# Designing a nanobody against CO040 protein

The target is CO040 protein, or possibly one domain of it: QLLGFLFLFGFFVQGKEKCKDPVKPSVPSGPVVTDKSGSVTIAIRAKPGSKQNAITDVTSEAVGVAIAAPPSEGEANAELCRYLSKVLEVKKSEVVLDKGGKSREKVVKILVSMTPDEVLEKLKKEATS

The starting binder is a nanobody, numbered sequentially along its chain like the target: QVQLVESGGGLVQAGGSLRLSCAASGFTFSDRNMHWYRQAPGKEREWVAAILAENDETHYADSVKGRFTISRDNAKNTVYLQMNSLKPEDTAVYYCNVLYSVDGGPPQPYWGQGTQVTVSA

A model of the two together, with the target as the first chain:
Amino acid sequence: QLLGFLFLFGFFVQGKEKCKDPVKPSVPSGPVVTDKSGSVTIAIRAKPGSKQNAITDVTSEAVGVAIAAPPSEGEANAELCRYLSKVLEVKKSEVVLDKGGKSREKVVKILVSMTPDEVLEKLKKEATS
Amino acid sequence: QVQLVESGGGLVQAGGSLRLSCAASGFTFSDRNMHWYRQAPGKEREWVAAILAENDETHYADSVKGRFTISRDNAKNTVYLQMNSLKPEDTAVYYCNVLYSVDGGPPQPYWGQGTQVTVSA
Repeated sequence: QLLGFLFLFGFFVQGKEKCKDPVKPSVPSGPVVTDKSGSVTIAIRAKPGSKQNAITDVTSEAVGVAIAAPPSEGEANAELCRYLSKVLEVKKSEVVLDKGGKSREKVVKILVSMTPDEVLEKLKKEATS
Repeated sequence: QVQLVESGGGLVQAGGSLRLSCAASGFTFSDRNMHWYRQAPGKEREWVAAILAENDETHYADSVKGRFTISRDNAKNTVYLQMNSLKPEDTAVYYCNVLYSVDGGPPQPYWGQGTQVTVSA
């Protein structure tokens, strides 16, 4: 244990300009959050029947997704998960629809240990490409 | 501090079985999803299975469905991977994993040291 040699503490503390604060909470306030069990979820506003898959916007409440599949709930749901798996660079089996099978407001769960910031970064990157 | 310790690996012939264990400490185990991953030599680490805290719902990679079973024992803070009908392509180091936030910080993945599974032809 090397306490008191340099500055140390594990983490912290030495922010450069604001009052310091050690650890920044990751509590979510956006469309990609961690639930109480550690699952990372994405709030989706879906638009089936589109010509191409696209992330249309990323707002504080939801990620808008145009889905290149008929508005049939099964086809649109399957294509949504497939498209998101490509965007997030994970396998199709690692993305599941959690809620909203019959709704344009859906929740998708990511089964691998990807952080919310990683997920959000990839969605935003796709939205601007 | 989050700590995960895998055990139960070893050498087994194709068609055989092994059961891996992962002892967890440093967090409230029963509230957290737990995962198994594996990494074969020269390959990237790949997800194998998850057991969710909600109702112990389980999910598996396509390559292991029907052969592997993930389970947990909350009284022992332990997650298990029962591996049946093993194939040489299952040879890998197997890792236990949890996504967890320490002290209100951002969620981060934590890994054990891994346990080697070798399946001979």

All structures and outcomes here come from computation, so they are predictions that no measurement has checked.

## CDR3 and CDR1 contacts

The first edit is Pro107Asp, in the binder's CDR3, where proline rests against the target's Thr34 and Pro116. On the matter of Pro107Asp, predicted binding suffers, and the starting design stays. The variant cannot be placed reliably on the target. A likely reason is that aspartate frees a constrained backbone and brings charge to a contact suited to a nonpolar ring.

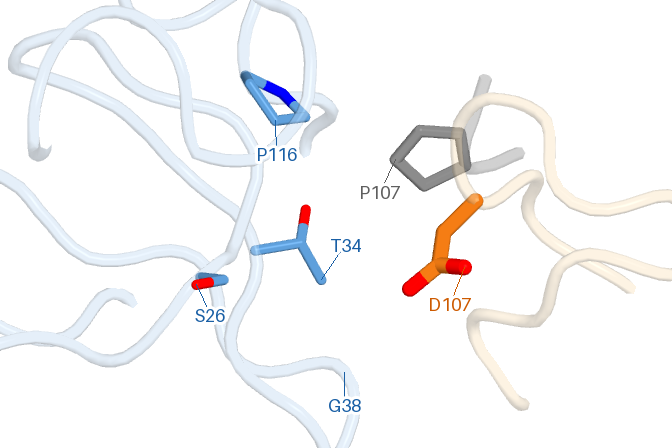
Pro107Asp near target Thr34 and Pro116, with the old side chain in gray, the new one in orange and target residues in blue. Throughout, dashed lines are the polar contacts of just the one model drawn; the discussion ignores those that don't recur across predictions.

Leu99Met changes a CDR3 leucine that lightly brushes target Gly38, Val40, Ser113, Met114 and Thr115. The computed verdict on this variant is detrimental, and leucine is kept. No dependable bound arrangement emerges. Since methionine is also hydrophobic, the site may need leucine's branched shape as well as its nonpolar character.

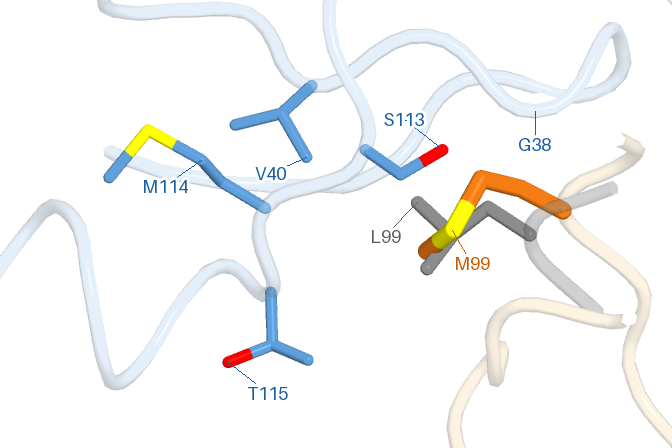
Leu99Met beside target Gly38, Val40, Ser113, Met114 and Thr115.

In CDR1, Arg32Asp replaces an arginine at the fringe of the target loop formed by Lys36, Ser37 and Gly38. The short version for Arg32Asp: likely worse binding, so it is dropped. The variant's position on the target is uncertain. Reversing the charge may be unfavorable beside a loop whose backbone carbonyl oxygens would suit a hydrogen bond donor.

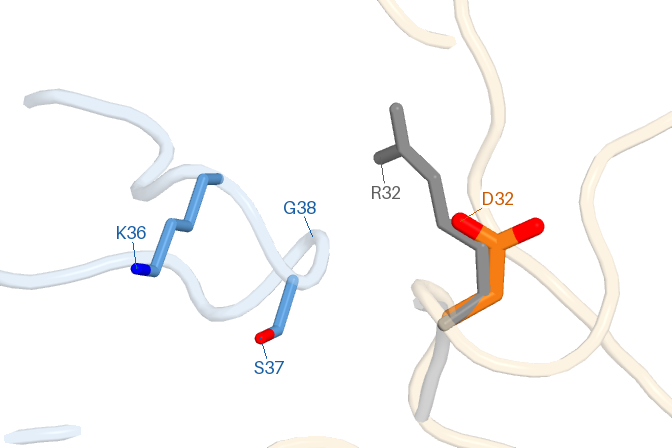
Arg32Asp, laid onto the earlier design's pose, with target Lys36, Ser37 and Gly38.

Gly105Ala adds a methyl group in CDR3, where glycine only grazes target Ser26. As long as Gly105Ala is included, the binder is expected to track the best design so far closely, and the edit is not adopted. Alanine makes no lasting contact with the target, suggesting that this position contributes little to the interface.

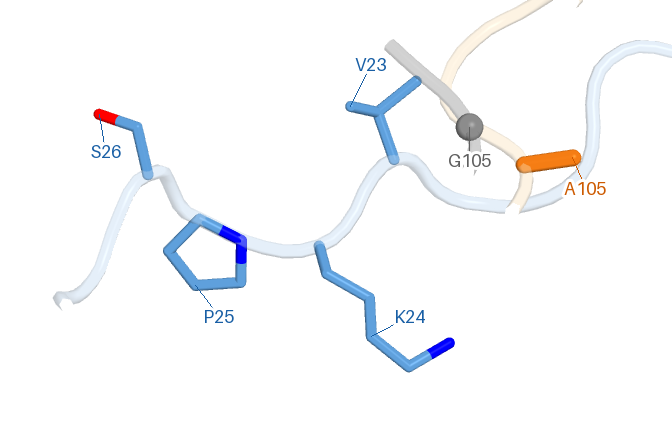
Gly105Ala near target Val23, Lys24, Pro25 and Ser26.

## Around the target's Lys109 and Leu111

His59Met alters a CDR2 histidine that lies against target Leu111. With His59Met in place, the target is predicted to be engaged less well than by the best design so far, so histidine stays. The modelled complex becomes unreliable. Methionine might seem a natural partner for leucine, but a flat, rigid ring perhaps covers this surface better than a flexible chain.

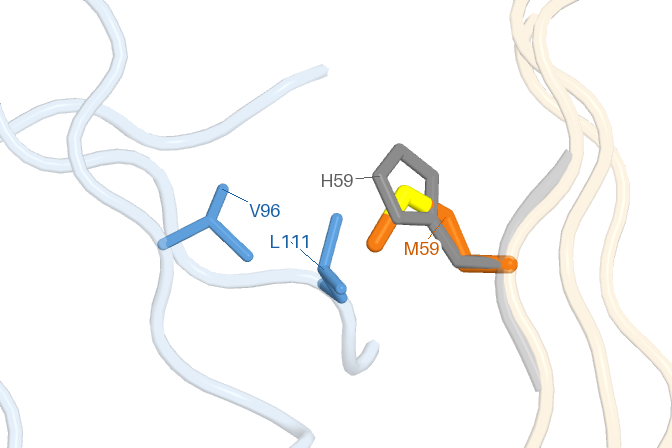
His59Met, laid onto the earlier design's pose, with target Val96 and Leu111.

His35Asn shortens a CDR1 residue that hydrogen bonds to the backbone of target Leu111 and leans on Val112. Following His35Asn, the binder is predicted to bind about as strongly as before, and the edit is set aside. Asparagine keeps only faint contact with target Leu111 and Ser113. Losing the hydrogen bond at no clear cost suggests that it is dispensable.

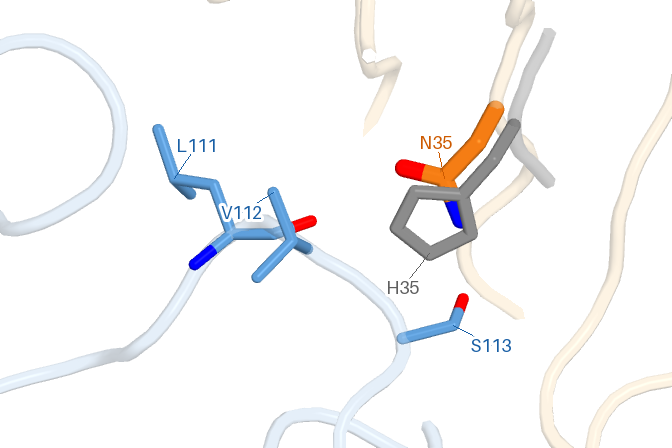
His35Asn beside target Leu111, Val112 and Ser113.

Leu52Arg puts a long, charged side chain in CDR2, where leucine just reaches target Lys109. On the matter of Leu52Arg, modelled binding worsens, and leucine remains. The variant finds no well-defined placement. Repulsion between arginine and the target's lysine is a plausible cause, although added bulk could also matter.

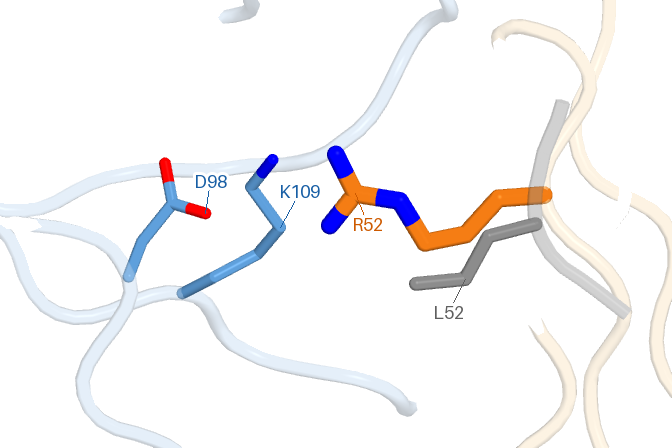
Leu52Arg near target Asp98 and Lys109.

## CDR3 near the target's Thr115 and Pro116

Leu99His returns to the binder's leucine that skims target Gly38, Val40 and the stretch from Ser113 to Thr115. The predicted verdict for this variant is unfavorable, and it is discarded. As with methionine, the way it binds is unresolved. Histidine is flatter and more polar than leucine, so the result supports a preference for a branched, nonpolar side chain.

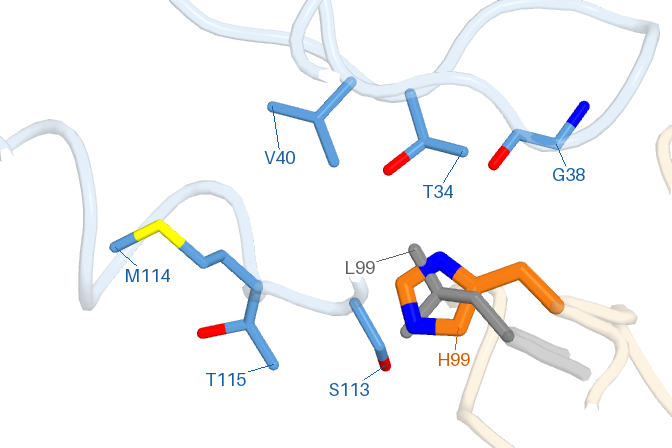
Leu99His with target Thr34, Gly38, Val40, Ser113, Met114 and Thr115.

Pro107Glu tries a longer acid in place of the binder's proline that meets target Thr34 and Pro116. In short, Pro107Glu likely weakens binding, and proline is retained. Again there is no trustworthy complex to inspect. The extra reach does not help, but because both replacements are acidic, the cost of adding charge cannot be separated from that of losing the ring.

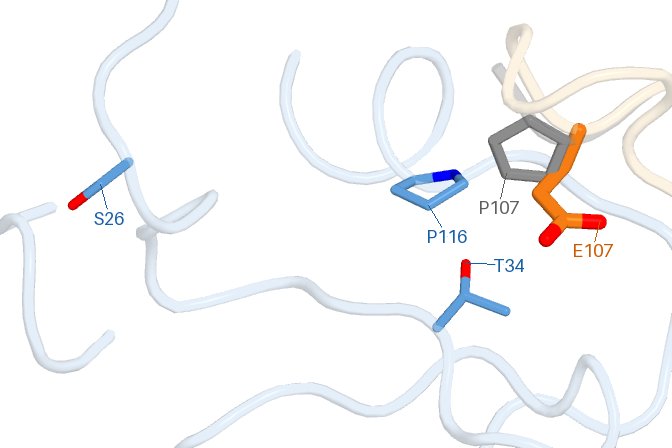
Pro107Glu near target Ser26, Thr34 and Pro116.

## CDR1 at the target's Ser37 loop, and CDR3

Arg32Lys keeps the positive charge of the binder's arginine, which has only glancing contact with target Lys36, Ser37 and Gly38. As long as Arg32Lys is included, the binder is expected to outbind the starting design, and this variant becomes the best design so far. Lysine hydrogen bonds to the backbone of target Lys36 and settles against Ser37, while binder Asn33 gains a hydrogen bond to that serine. The slimmer lysine probably fits the loop more closely than arginine's broad guanidinium group.

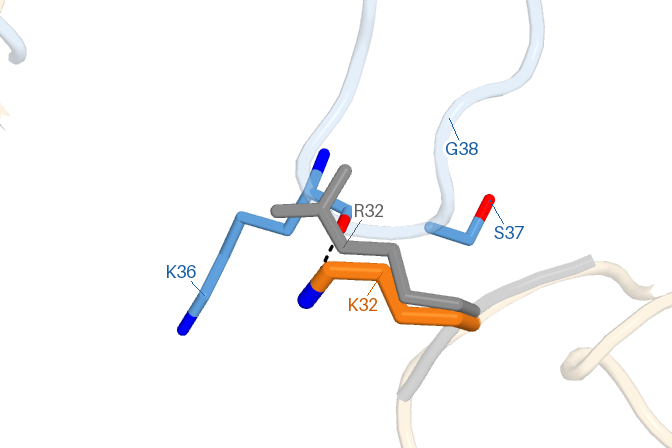
Arg32Lys beside target Lys36, Ser37 and Gly38.

Lys32Tyr replaces that lysine, bonded to the backbone of target Lys36 and resting on Ser37, with an aromatic residue. With Lys32Tyr in place, computed engagement of the target is poorer than for the best design so far, so lysine stays. Tyrosine still lies against Ser37, but the bond to Lys36 disappears, as does the one that binder Asn33 had just gained. A new backbone hydrogen bond between binder Asp31 and target Ser37 apparently does not compensate.

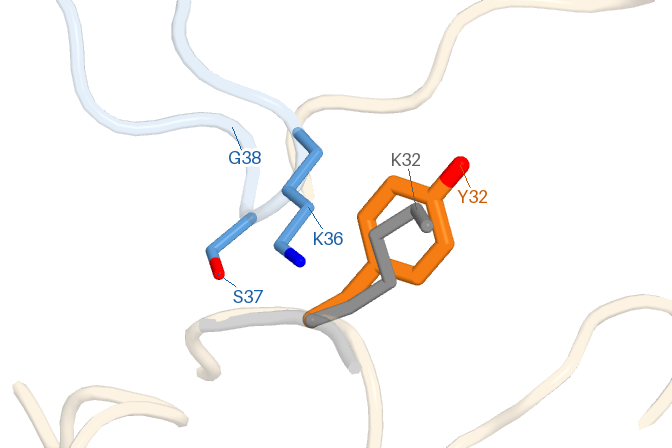
Lys32Tyr with target Lys36, Ser37 and Gly38.

Tyr100Leu changes a CDR3 tyrosine that has no persistent contact with the target. Following Tyr100Leu, the binder is predicted to bind more strongly, and Arg32Lys/Tyr100Leu becomes the best design so far. Leucine makes no persistent contact either, so the contacts do not explain the gain. An effect on the shape of CDR3 is possible.

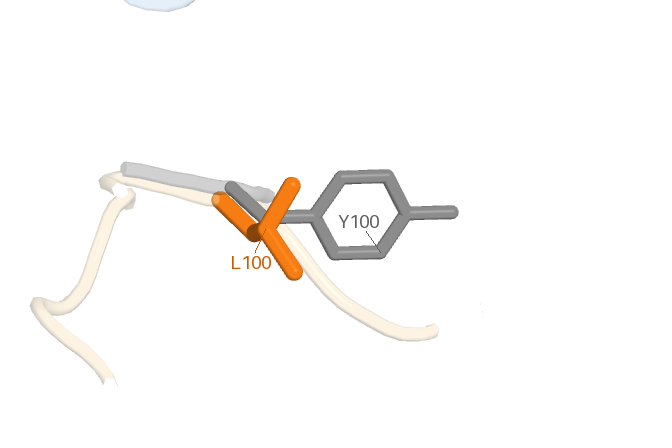
Tyr100Leu, with no target residue close enough to be drawn.

Lys32Asp reverses the charge of the binder's lysine, which in the current design sits against target Ser37 without its earlier bond to Lys36. On the matter of Lys32Asp, predicted binding suffers greatly, and lysine is kept. No convincing bound arrangement remains. Aspartate has now fared worse than both arginine and lysine, and tyrosine worse than lysine, suggesting that this position prefers a slender, positively charged side chain.

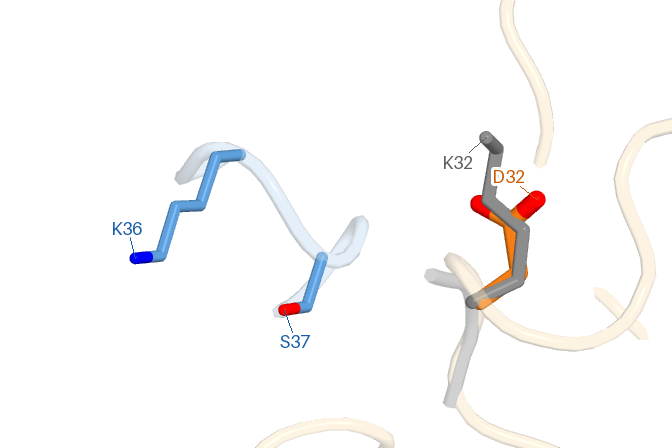
Lys32Asp beside target Lys36 and Ser37.

## Around the target's Ser113

Pro109Gln replaces a CDR3 proline in marginal contact with target Thr115. The computed verdict is strongly beneficial, making Arg32Lys/Tyr100Leu/Pro109Gln the best design so far. Glutamine lies against target Ser113 and hydrogen bonds to both its backbone and its side chain. Binder Tyr37 also gains a bond to that hydroxyl, Leu99 closes against the same serine, and Asn33 adds a bond to the backbone of target Ser37. Glutamine's amide can donate and accept hydrogen bonds, as proline's side chain cannot, and this probably helps seat the whole interface.

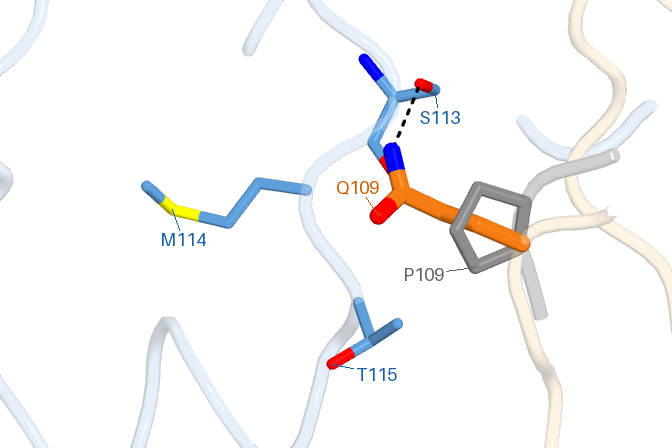
Pro109Gln with target Ser113, Met114 and Thr115.

Leu99Asn puts a polar residue of similar size in place of the binder's leucine, now resting on target Ser113 and Thr115. The short version for Leu99Asn: likely much worse binding, so leucine remains. The binder shifts, and asparagine instead meets target Gly38 and hydrogen bonds to its backbone. Binder His35 bonds to the backbone of Leu111 but leaves Val112 and Ser113, His59 picks up target Val96, and Asn33 loses a bond to the backbone of Ser37. Together with methionine and histidine, this suggests that leucine's shape and nonpolar surface help hold the binder in register.

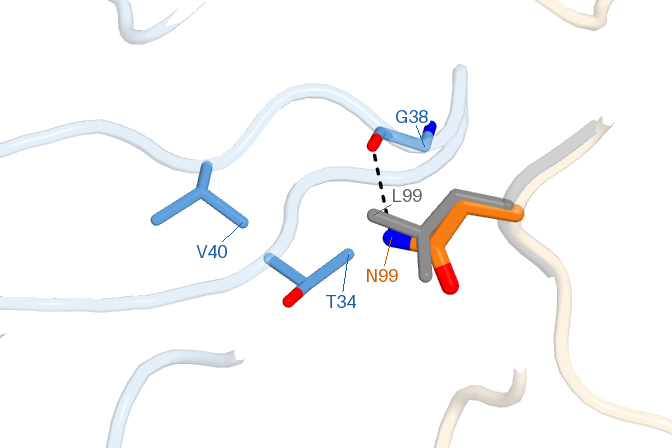
Leu99Asn, with the old binder laid onto the new pose, near target Thr34, Gly38 and Val40.

## CDR1 along the target's Lys36 to Ser39

Asp31Glu lengthens an acidic CDR1 residue that is only loosely in touch with target Lys36 and Ser37. As long as Asp31Glu is included, the binder is expected to roughly match the best design so far, and the edit is not carried forward. Glutamate makes the same faint contacts and forms no salt bridge with the lysine. This edge position seems to accept either acid.

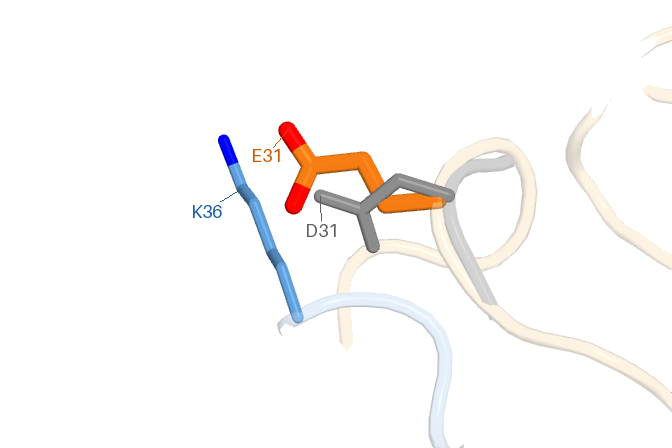
Asp31Glu near target Lys36.

Asn33Leu removes the amide from a CDR1 residue that nestles against target Ser37, hydrogen bonds to its backbone through both main chain and side chain, and also bonds to Ser39. With Asn33Leu in place, the target is predicted to be engaged far less well, and asparagine stays. The variant has no reliable placement. Leucine is similar in size, but its side chain cannot hydrogen bond, which probably leaves the target's polar groups without a partner.

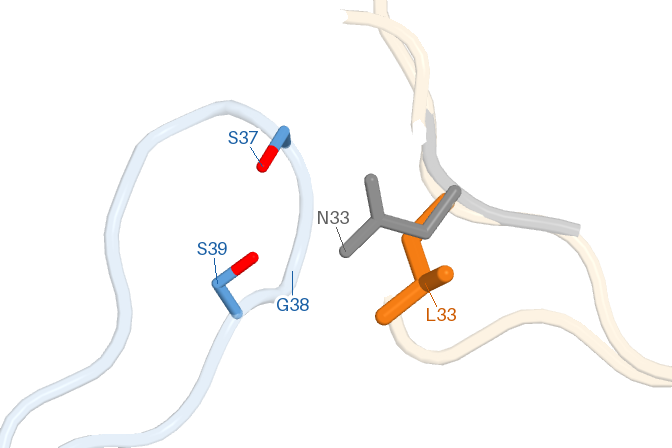
Asn33Leu, laid onto the earlier design's pose, with target Ser37, Gly38 and Ser39.

## What the target wants from a binder

The best design overall is Arg32Lys/Tyr100Leu/Pro109Gln, which has a confidently modelled interface and is predicted to bind far better than the starting nanobody.

Its sequence is: QVQLVESGGGLVQAGGSLRLSCAASGFTFSDKNMHWYRQAPGKEREWVAAILAENDETHYADSVKGRFTISRDNAKNTVYLQMNSLKPEDTAVYYCNVLLSVDGGPPQQYWGQGTQVTVSA

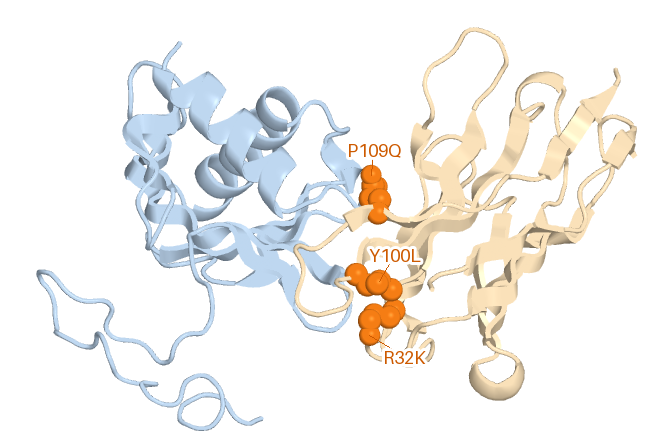
The final complex, with the target in pale blue, the binder in pale orange and the side chains that differ from the start as orange spheres.

The predictions favor a binder that grips the target around Ser37 and Ser113. At target Ser37 and Ser39, they favor the small amide of binder Asn33, with a slim, positive lysine beside it at position 32. At target Ser113, they favor hydrogen bonding side chains: binder Gln109, whose introduction brings the one large gain, along with Tyr37 and Asn97, which are never varied.

Close-fitting side chains surround these bonds. Binder Leu99 covers target Ser113 and Thr115, Pro107 meets Thr34 and Pro116, His59 lies on Leu111, and the unvaried Trp47 rests on Glu94 and Val112. Binder His35 also contacts target Val112 and Ser113, though asparagine does about as well there in the starting design. Leucine is favored over tyrosine at binder position 100 for reasons that remain unclear, while the modest edits at 31 and 105 make little difference.

On the binder, the predictions argue against acids at 32 and 107, tyrosine at 32, leucine at 33, arginine at 52, methionine at 59, and methionine, histidine or asparagine at 99. They favor polar partners for the target's serines, supported by rings and branched nonpolar side chains that match the neighboring surface.